# Reshaping a nanobody against an Arm DNA-binding domain

An arginine sits on a loop of the target, an Arm DNA-binding domain-containing protein from Moraxella. Together with a neighboring strand and the end of a helix, that loop forms the site for a 115-residue nanobody.

Target sequence: MIEVKTDKQIIALKADQKEYHAKVHGKPRLSIRVRATKKGETKEWVYRYTKNGHTHKEFLGNYPTVSMAMAFDKWQELNELISKDIDPKTHYAKQAKEKERQKKINSALSVWRGQKHSRGAKKTR

Starting nanobody: QVQLVESGGALVQPGGSLRLSCAASGFTLSDGILRWYRQAPGKEREWVAGMDGFNGSTSYEDSVKGRFTISRDDARNTVYLQMNSLKPEDTAVYYCNVDIFGDYWGQGTQVTVSS

Predicted structure:
Amino acid sequence: MIEVKTDKQIIALKADQKEYHAKVHGKPRLSIRVRATKKGETKEWVYRYTKNGHTHKEFLGNYPTVSMAMAFDKWQELNELISKDIDPKTHYAKQAKEKERQKKINSALSVWRGQKHSRGAKKTR
Amino acid sequence: QVQLVESGGALVQPGGSLRLSCAASGFTLSDGILRWYRQAPGKEREWVAGMDGFNGSTSYEDSVKGRFTISRDDARNTVYLQMNSLKPEDTAVYYCNVDIFGDYWGQGTQVTVSS
């Protein structure tokens, strides 16, 4: 299996007839999936784990948009979840719902504060 | 080839202690997510303890926290579960597990806590 350690090595990966994975040196369960596309190729960070006897993949985004440093941070976070027997898919789904709820609250507070301030300024005339 | 062999399961009295061993081969412990599970008769297998092999961080299921300790010996490539203050509800087959490039299990070792 091809192994990569540096950005130069990742950049050098080329599409083939079939998709392939290059494992990341020193980061078990982390790989880059190289696929040919109509417009060229994609290099996608993949974290692979096992849950209830089934292999699962967590896609972490495309290189270079997701840098090596960002991928390594995500790798460490996923290791923590897996060690606690926490399903990453469930964990991230819960986080996404909470983030969206907070965004709606903050947006509503911003609008309410703007309306109150405008009304108050008018009345203090 | 990744292989895990558990040993150390025994019959012990309530309040007793026991250390389980999991001899690993085919990978370096620092590369794995290391875990212990248990399965009592008629029950689903449950997670007991885990260790991130990379940084040594450990975690425990609530009912065993403070009584059980996961540890390892890198020189012997062996994972341990030290079990103290054993209770009848700890009776189960205990399994060593690793996730590295696949999910690998040992054969299990029987722990029985009975007076």
């Amino acid at each position: 299996m091809i192994e990569v350690k540096t950005d130069k090595q990742i950049i050098a990966l080329k599409a083939d007839q079939k998709e392939y994975h290059a494992k990341v040196h020193g980061k078990p369960r982390l790989s880059i999936r190289v696929r040919a596309t109509k417009k060229g190729e994609t290099k996608e960070w993949v974290y692979r784990y096992t849950k209830n006897g089934h292999t699962h993949k967590e896609f972490l985004g495309n290189y270079p948009t997701v840098s090596m440093a960002m991928a390594f941070d995500k790798w460490q976070e996923l290791n923590e979840l897996i060690s606690k027997d926490i399903d990453p898919k469930t964990h991230y789904a819960k986080q996404a719902k909470e983030k969206e709820r907070q965004k709606k609250i903050n947006s509503a507070l911003s609008v309410w504060r703007g309306q109150k301030h405008s009304r108050g300024a008018k009345k203090t005339r | 080839q990744v292989q895990l062999v558990e040993s150390g399961g025994a019959l012990v009295q309530p309040g007793g202690s026991l250390r389980l061993s999991c001899a690993a081969s085919g990978f370096t412990l620092s590369d794995g997510i290391l875990r212990w599970y248990r399965q009592a008769p008629g029950k689903e297998r449950e997670w007991v303890a885990g260790m991130d092999g990379f940084n040594g961080s450990t975690s425990y299921e609530d009912s065993v926290k403070g009584r059980f300790t996961i540890s390892r010996d890198d020189a012997r490539n062996t994972v341990y579960l030290q079990m103290n203050s054993l209770k009848p509800e700890d009776t189960a087959v205990y399994y060593c597990n690793v996730d590295i490039f696949g999910d690998y299990w040992g054969q299990g070792t029987q722990v029985t806590v009975s007076s």

All structures and binding outcomes here are computed, not measured in the lab. Numbering runs sequentially along each chain, without an antibody scheme.

At the start, the binder's CDR1 places D31 by the target's P28 and R29, I33 between R29 and the helix, and R35 at the backbone of I82. Framework residues Y37 and W47 cover the target's S83 to D85. In CDR2, F54 and S59 meet the target's W75 and K84, while CDR3 follows the target strand at R48 and T50. Each variant is made from, and compared with, the best design so far, called the template.

## F54->Y and F101->T

Predicted binding by the variant with F54->Y and F101->T surpasses that of the starting template. In CDR2, tyrosine rests against the target's W75 just as phenylalanine does. In CDR3, the backbone hydrogen bond from F101 to the target's R48 disappears, and T101 makes no lasting contact. These contacts do not explain the gain, and neither change can take the credit alone. Both enter the template.

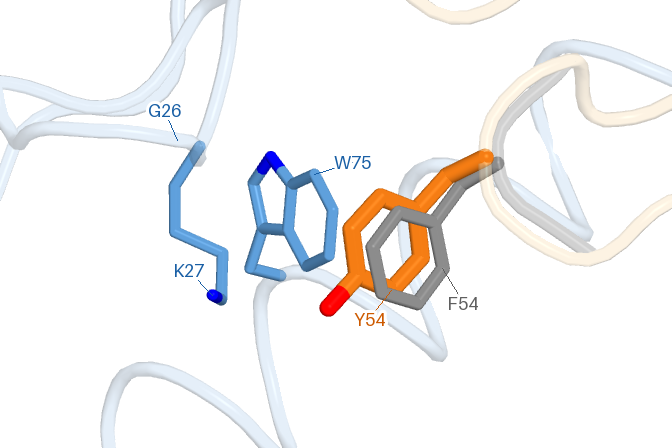
F54->Y near the target's G26, K27 and W75, with the old side chain gray, the new one orange and target residues blue. These views use one predicted model apiece and draw its polar contacts as dashes; some don't hold up in repeat predictions, and the text doesn't count them.

## R35->I

The R35->I variant is expected to bind far less tightly than the template. R35 in CDR1 lies against the target's I82 and S83 and hydrogen bonds to the I82 backbone. Helix ends like this one offer free carbonyl oxygens, which suit a long donor such as arginine. Isoleucine has neither the reach nor the donor, a plausible reason why the variant cannot be placed reliably on the target. R35 stays.

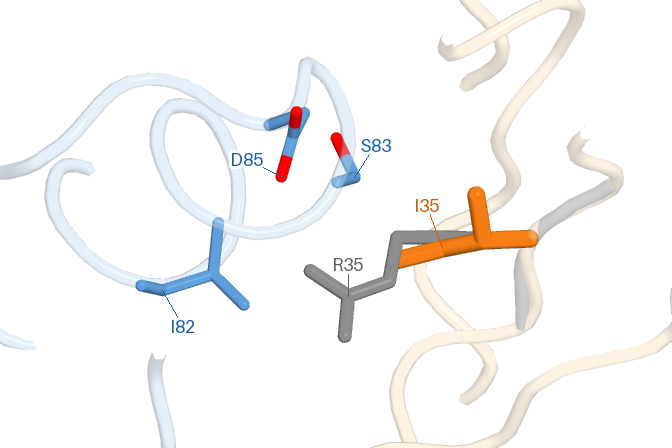
R35->I laid onto the template's pose, with the target's I82, S83 and D85.

## S59->K

Carrying S59->K, the nanobody is predicted to be a weaker binder than the template. Lysine keeps this CDR2 position's contact with the target's K84 and adds a salt bridge to E80, while the binder's R35 gains one to the target's D85. Setting one lysine beside another may offset these gains, but the contacts give no clear explanation. The change is dropped.

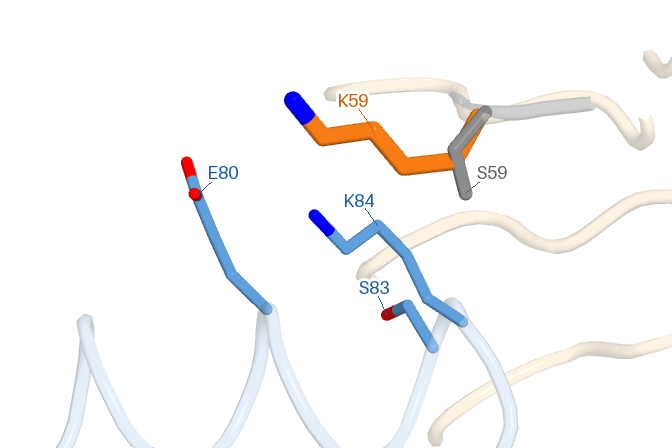
S59->K beside the target's E80, S83 and K84.

## D52->E

Computed affinity following D52->E turns out about unchanged. D52 in CDR2 only grazes the target's N79 and S83, whereas the longer glutamate reaches N79 and hydrogen bonds to it. The backbone of the binder's I100 also gains a bond to the target's R29. New polar contacts replace bonds to water, which may be why they bring no clear benefit. The template keeps D52.

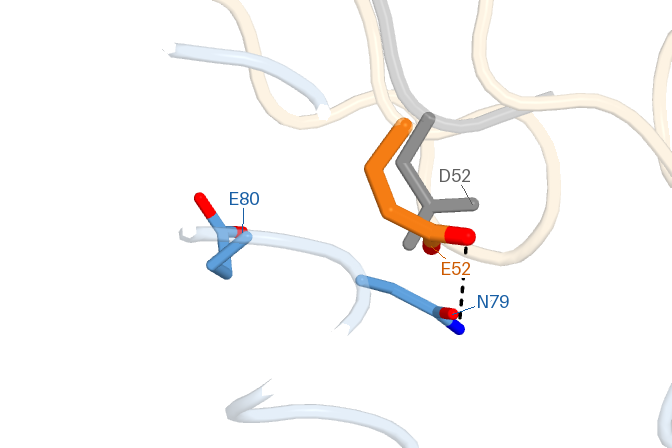
D52->E with the target's N79 and E80.

## D52->N and G102->S

If the binder undergoes D52->N and G102->S, its complex is predicted to form about as readily as the template's. The binder's N52, N55 and S57 all gain hydrogen bonds to the target's E80. In CDR3, position 102 trades a faint contact with the target's T50 for one with R48, which also bonds to the backbone of the binder's T101. The richer network brings no evident advantage, and neither change is kept.

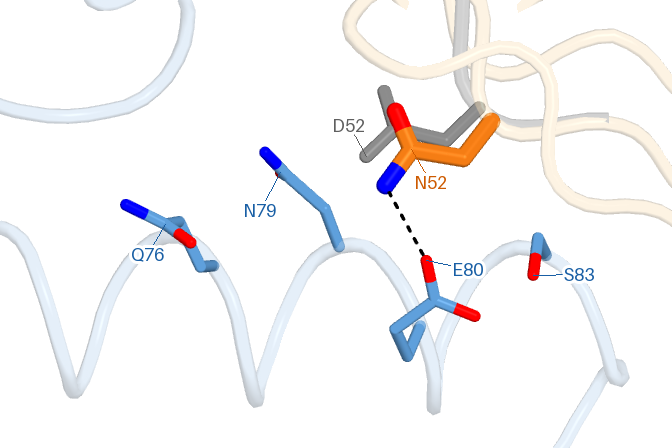
D52->N among the target's Q76, N79, E80 and S83.

## G50->P

G50->P on the binder: predicted binding sharply down against the template. G50 in CDR2 sits just within reach of the target's S83. With proline there, the nanobody docks differently, and P50 meets the target's G53 instead. Proline adds bulk and restricts the backbone, so the original fit may depend on glycine's small size or flexibility. G50 remains.

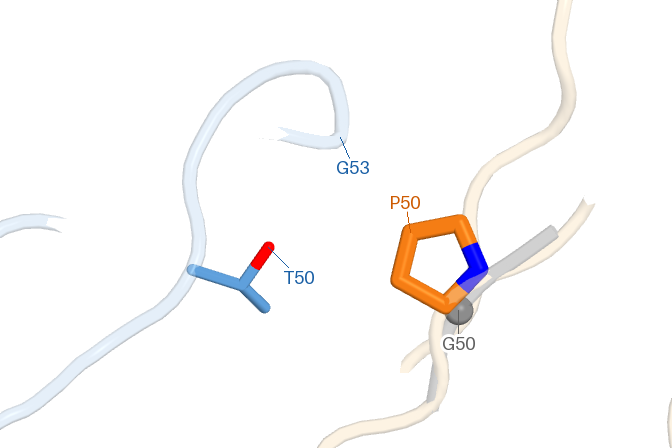
G50->P with the target's T50 and G53, the old binder laid onto the new pose.

## S59->Y

Modelled binding by the S59->Y variant exceeds that of the template. Serine contacts only the target's K84, while tyrosine spreads across E80, S83 and K84. A broad, uncharged ring can lie along the carbon stems of glutamate and lysine, which may suit this helix face better than the charged lysine tried earlier. Y59 joins the template.

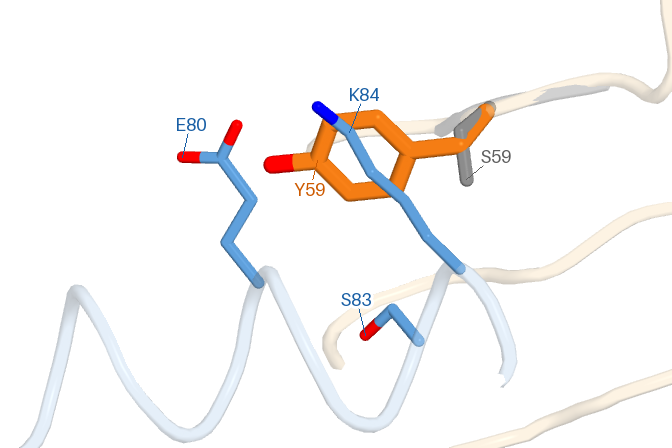
S59->Y against the target's E80, S83 and K84.

## D99->I

The D99->I variant is expected to bind more tightly than the template. This CDR3 position keeps its backbone hydrogen bond to the target's R29, but exchanges a bond to the T50 backbone for contact with Y49. A hydrophobic side chain is plausibly a better neighbor for that ring than a carboxylate.

Other binder residues gain too: R35 forms a salt bridge with the target's D85, the I100 backbone bonds to the target's R29, and T101 pairs backbone to backbone with the target's T50. I99 is carried forward.

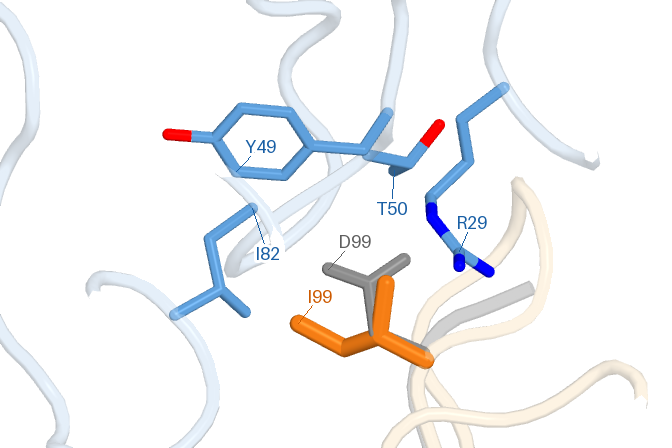
D99->I with the target's R29, Y49, T50 and I82.

## I33->R

With I33->R, the nanobody is predicted to be a far weaker binder than the template. I33 nestles among the target's R29, N79, I82 and S83. Arginine still touches R29 and I82 and hydrogen bonds to the target's Y47, but brings its positive charge close to that of R29.

The binder's D31 loses hold of the target's P28 and R29, and R35 no longer rests against the target's I82. New CDR2 contacts, from D52 to the target's R29 and from Y54 to G26 and P28, do not compensate. Repulsion and disturbed packing are the likely causes. I33 stays.

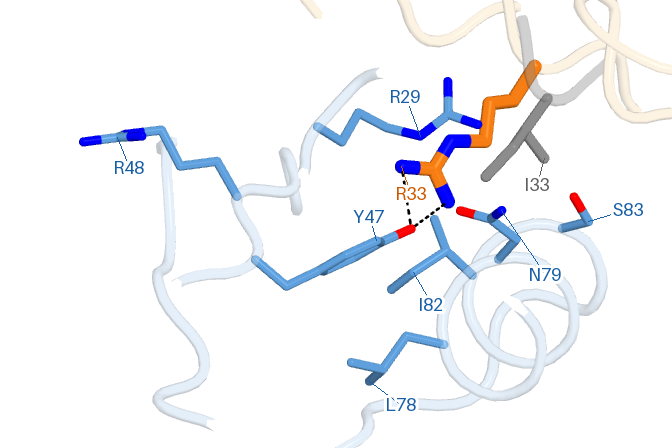
I33->R amid the target's R29, Y47, R48, L78, N79, I82 and S83.

## T101->H

Predicted affinity after T101->H is essentially unchanged. Histidine gives up threonine's contact with the target's R48 but preserves the backbone pairing with T50. That bond needs no particular side chain, which may explain the tolerance. The template retains T101.

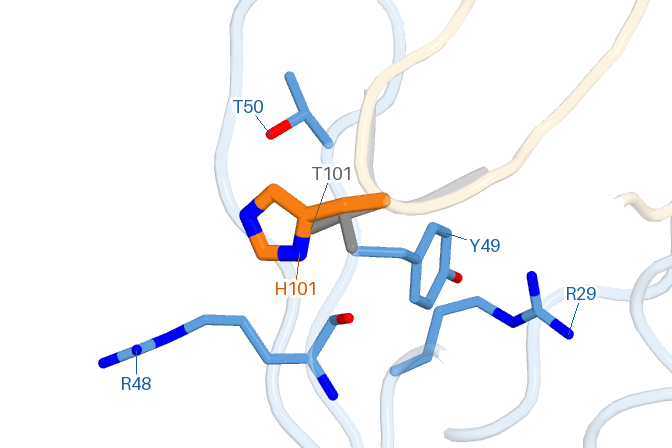
T101->H by the target's R29, R48, Y49 and T50.

## G50->R and G102->Q

If the binder takes on G50->R and G102->Q, its complex is expected to form far less readily. The template's glycines only skim the target, G50 at S83 and G102 at T50, and the variant has no dependable docking arrangement. The effects cannot be separated, although crowding at binder position 50 would fit the earlier proline result. Both changes are discarded.

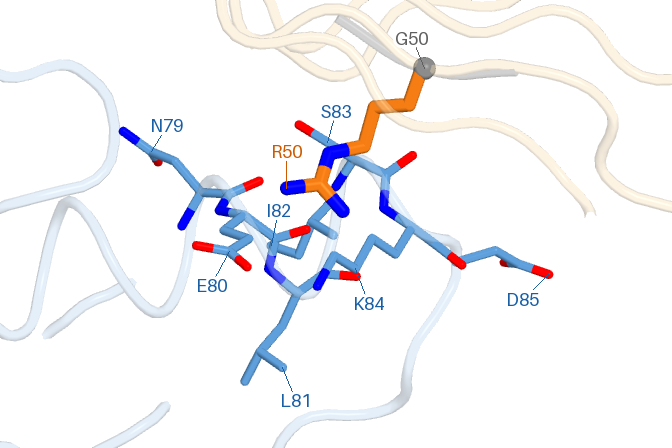
G50->R laid onto the template's pose, with target residues N79 through D85.

## I100->R

I100->R on the binder: computed binding down relative to the template. Either residue bonds to the target's R29 through its backbone, but in the variant the binder's D31 loses its own backbone bond to R29. As at position 33, a positive charge near this target arginine may unsettle CDR1. I100 is retained.

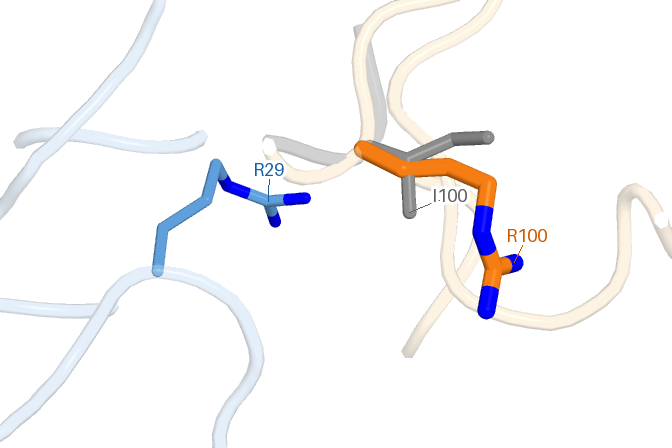
I100->R next to the target's R29.

## I100->W and G102->H

Predicted binding by the variant with I100->W and G102->H trails that of the template. W100 loses the backbone hydrogen bond to the target's R29 and merely brushes that residue. H102, like glycine, hardly engages the target's T50. The lost bond points toward the bulky tryptophan, though the pairing leaves that unproven. Neither change is adopted.

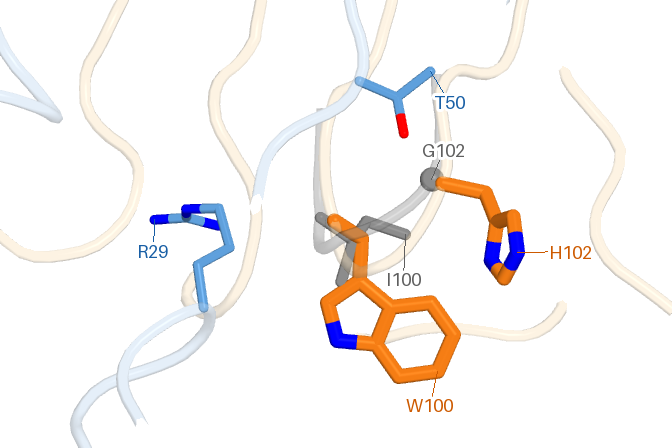
I100->W and G102->H with the target's R29 and T50.

## G102->R

The G102->R variant is expected to bind about as well as the template. Arginine turns a glancing contact with the target's T50 into a fuller one, and the binder's D103 gains a backbone pairing with T50. There appears to be room for a large side chain here, but little reward. G102 stays.

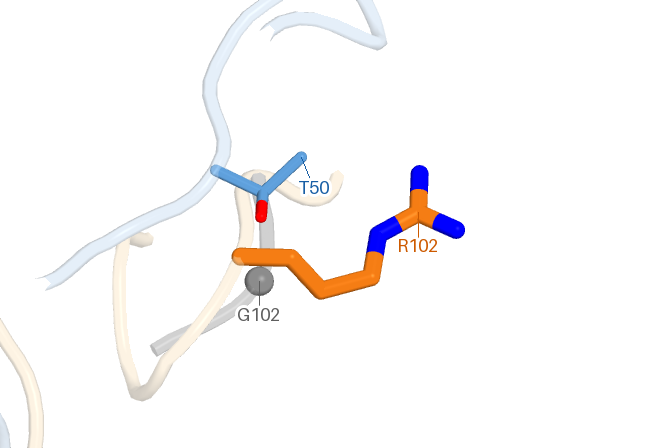
G102->R beside the target's T50.

## T101->E

Carrying T101->E, the nanobody is predicted to bind much like the template. Glutamate keeps both the contact with the target's R48 and the backbone bond to T50, and adds a salt bridge to R48. The cost of drawing the charges out of water may cancel their attraction. The change is not taken up.

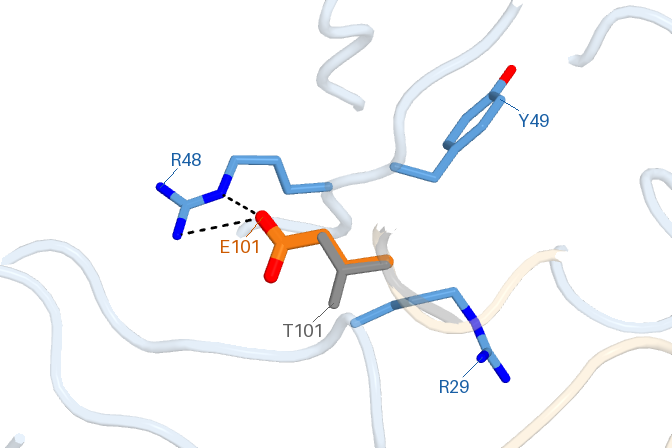
T101->E near the target's R29, R48 and Y49.

## D52->K and D103->T

Modelled affinity following D52->K and D103->T turns out lower. K52 extends the aspartate's contact with the target's N79 to include E80. In CDR3, D103 leans on the target's K51 and bonds to the backbone of the target's N52, whereas T103 bonds to the T50 backbone instead. Either the charge reversal or the shifted CDR3 contact could be responsible. Both aspartates remain.

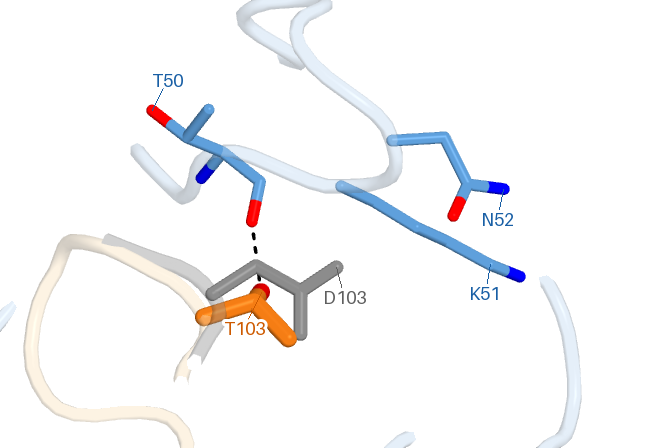
D103->T with the target's T50, K51 and N52.

## Y54->F and G102->T

Y54->F and G102->T on the binder: predicted binding level with the template. In the current template, Y54 hydrogen bonds to the target's K27. Phenylalanine loses that bond but stays against W75. T102 settles onto the target's T50, which also pairs with the backbone of the binder's D103. The effects may be small or may cancel, and the template stands.

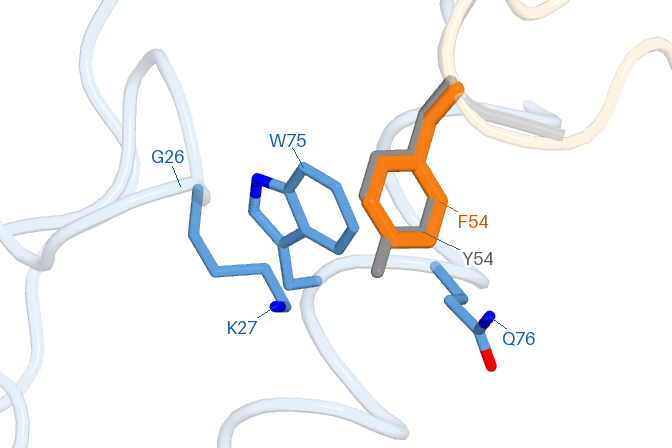
Y54->F by the target's G26, K27, W75 and Q76.

## Y54->G

Computed binding by the Y54->G variant resembles that of the template. Glycine gives up both the bond to the target's K27 and the contact with W75, leaving no persistent interaction. Attractive as the aromatic pairing looks, it seems to contribute little. Y54 is left in place.

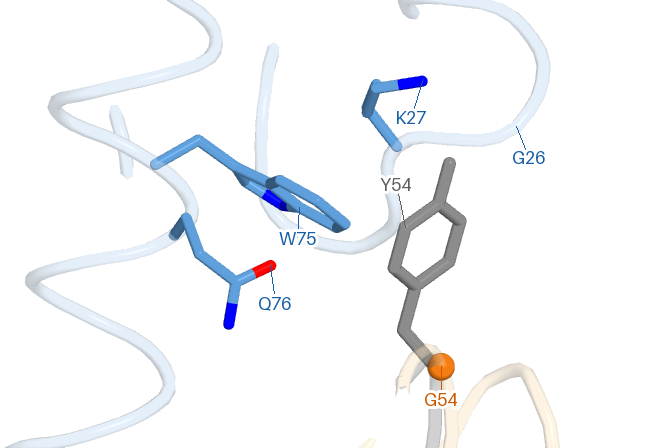
Y54->G with the target's G26, K27, W75 and Q76.

## Y59->S

The Y59->S variant is expected to bind about as tightly as the template. Serine loses the contacts with the target's E80 and S83 and keeps K84. This undoes an earlier gain at no clear cost. The template has since acquired I99, so the interface may now depend less on tyrosine, though the contacts do not settle it. The template keeps Y59.

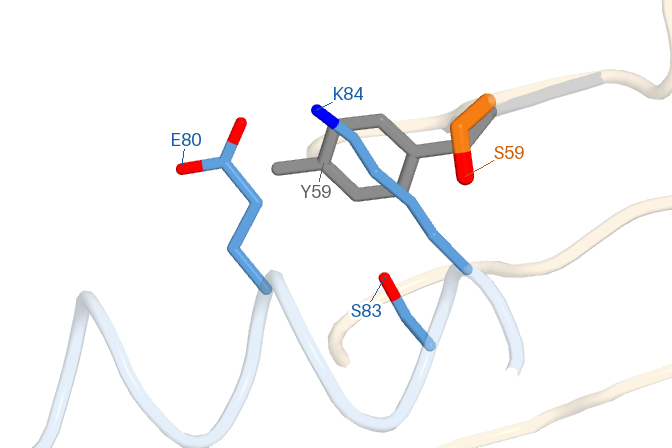
Y59->S beside the target's E80, S83 and K84.

## What this target wants from a binder

The best design carries F54->Y, S59->Y, D99->I and F101->T. It is predicted to bind far better than the starting nanobody, with a confidently modelled interface.

Final sequence: QVQLVESGGALVQPGGSLRLSCAASGFTLSDGILRWYRQAPGKEREWVAGMDGYNGSTYYEDSVKGRFTISRDDARNTVYLQMNSLKPEDTAVYYCNVIITGDYWGQGTQVTVSS

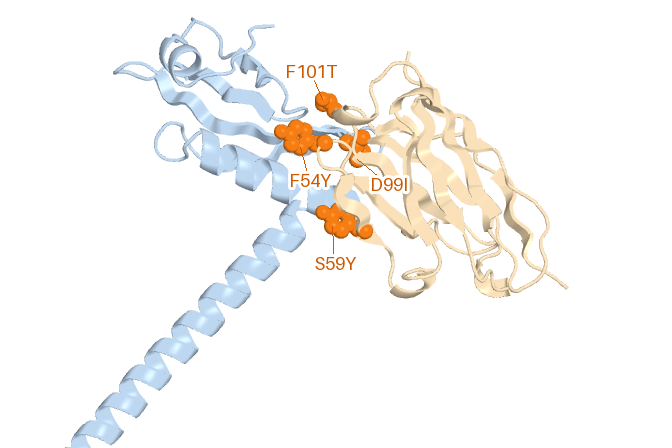
The final complex, with the target pale blue, the binder pale orange and side chains that differ from the start as orange spheres.

The predictions favor a core of aliphatic binder side chains: I33 between the target's R29 and its helix, and I99 against its Y49. At the helix end they favor a long, positive donor, R35, reaching the target's I82 backbone and D85, with glycine at binder position 50. Framework residues Y37 and W47 also cover this end, although no variant tests them.

Backbone hydrogen bonds complete the interface, from the binder's D31, I99 and I100 to the target's R29, and from T101 to the target's T50. Binder positions 54, 101 and 102 accept varied side chains, and 52 tolerates close relatives of aspartate. Tyrosine at 59 helps in one setting and is dispensable in another.

The predictions argue against arginine at binder positions 33 and 100, near the target's R29, and against isoleucine at 35, lysine at 59 or replacing G50. They also disfavor I100->W with G102->H, and D52->K with D103->T. Overall, they favor snug, uncharged packing around the target's R29 and Y49 over extra polar contacts at the edges.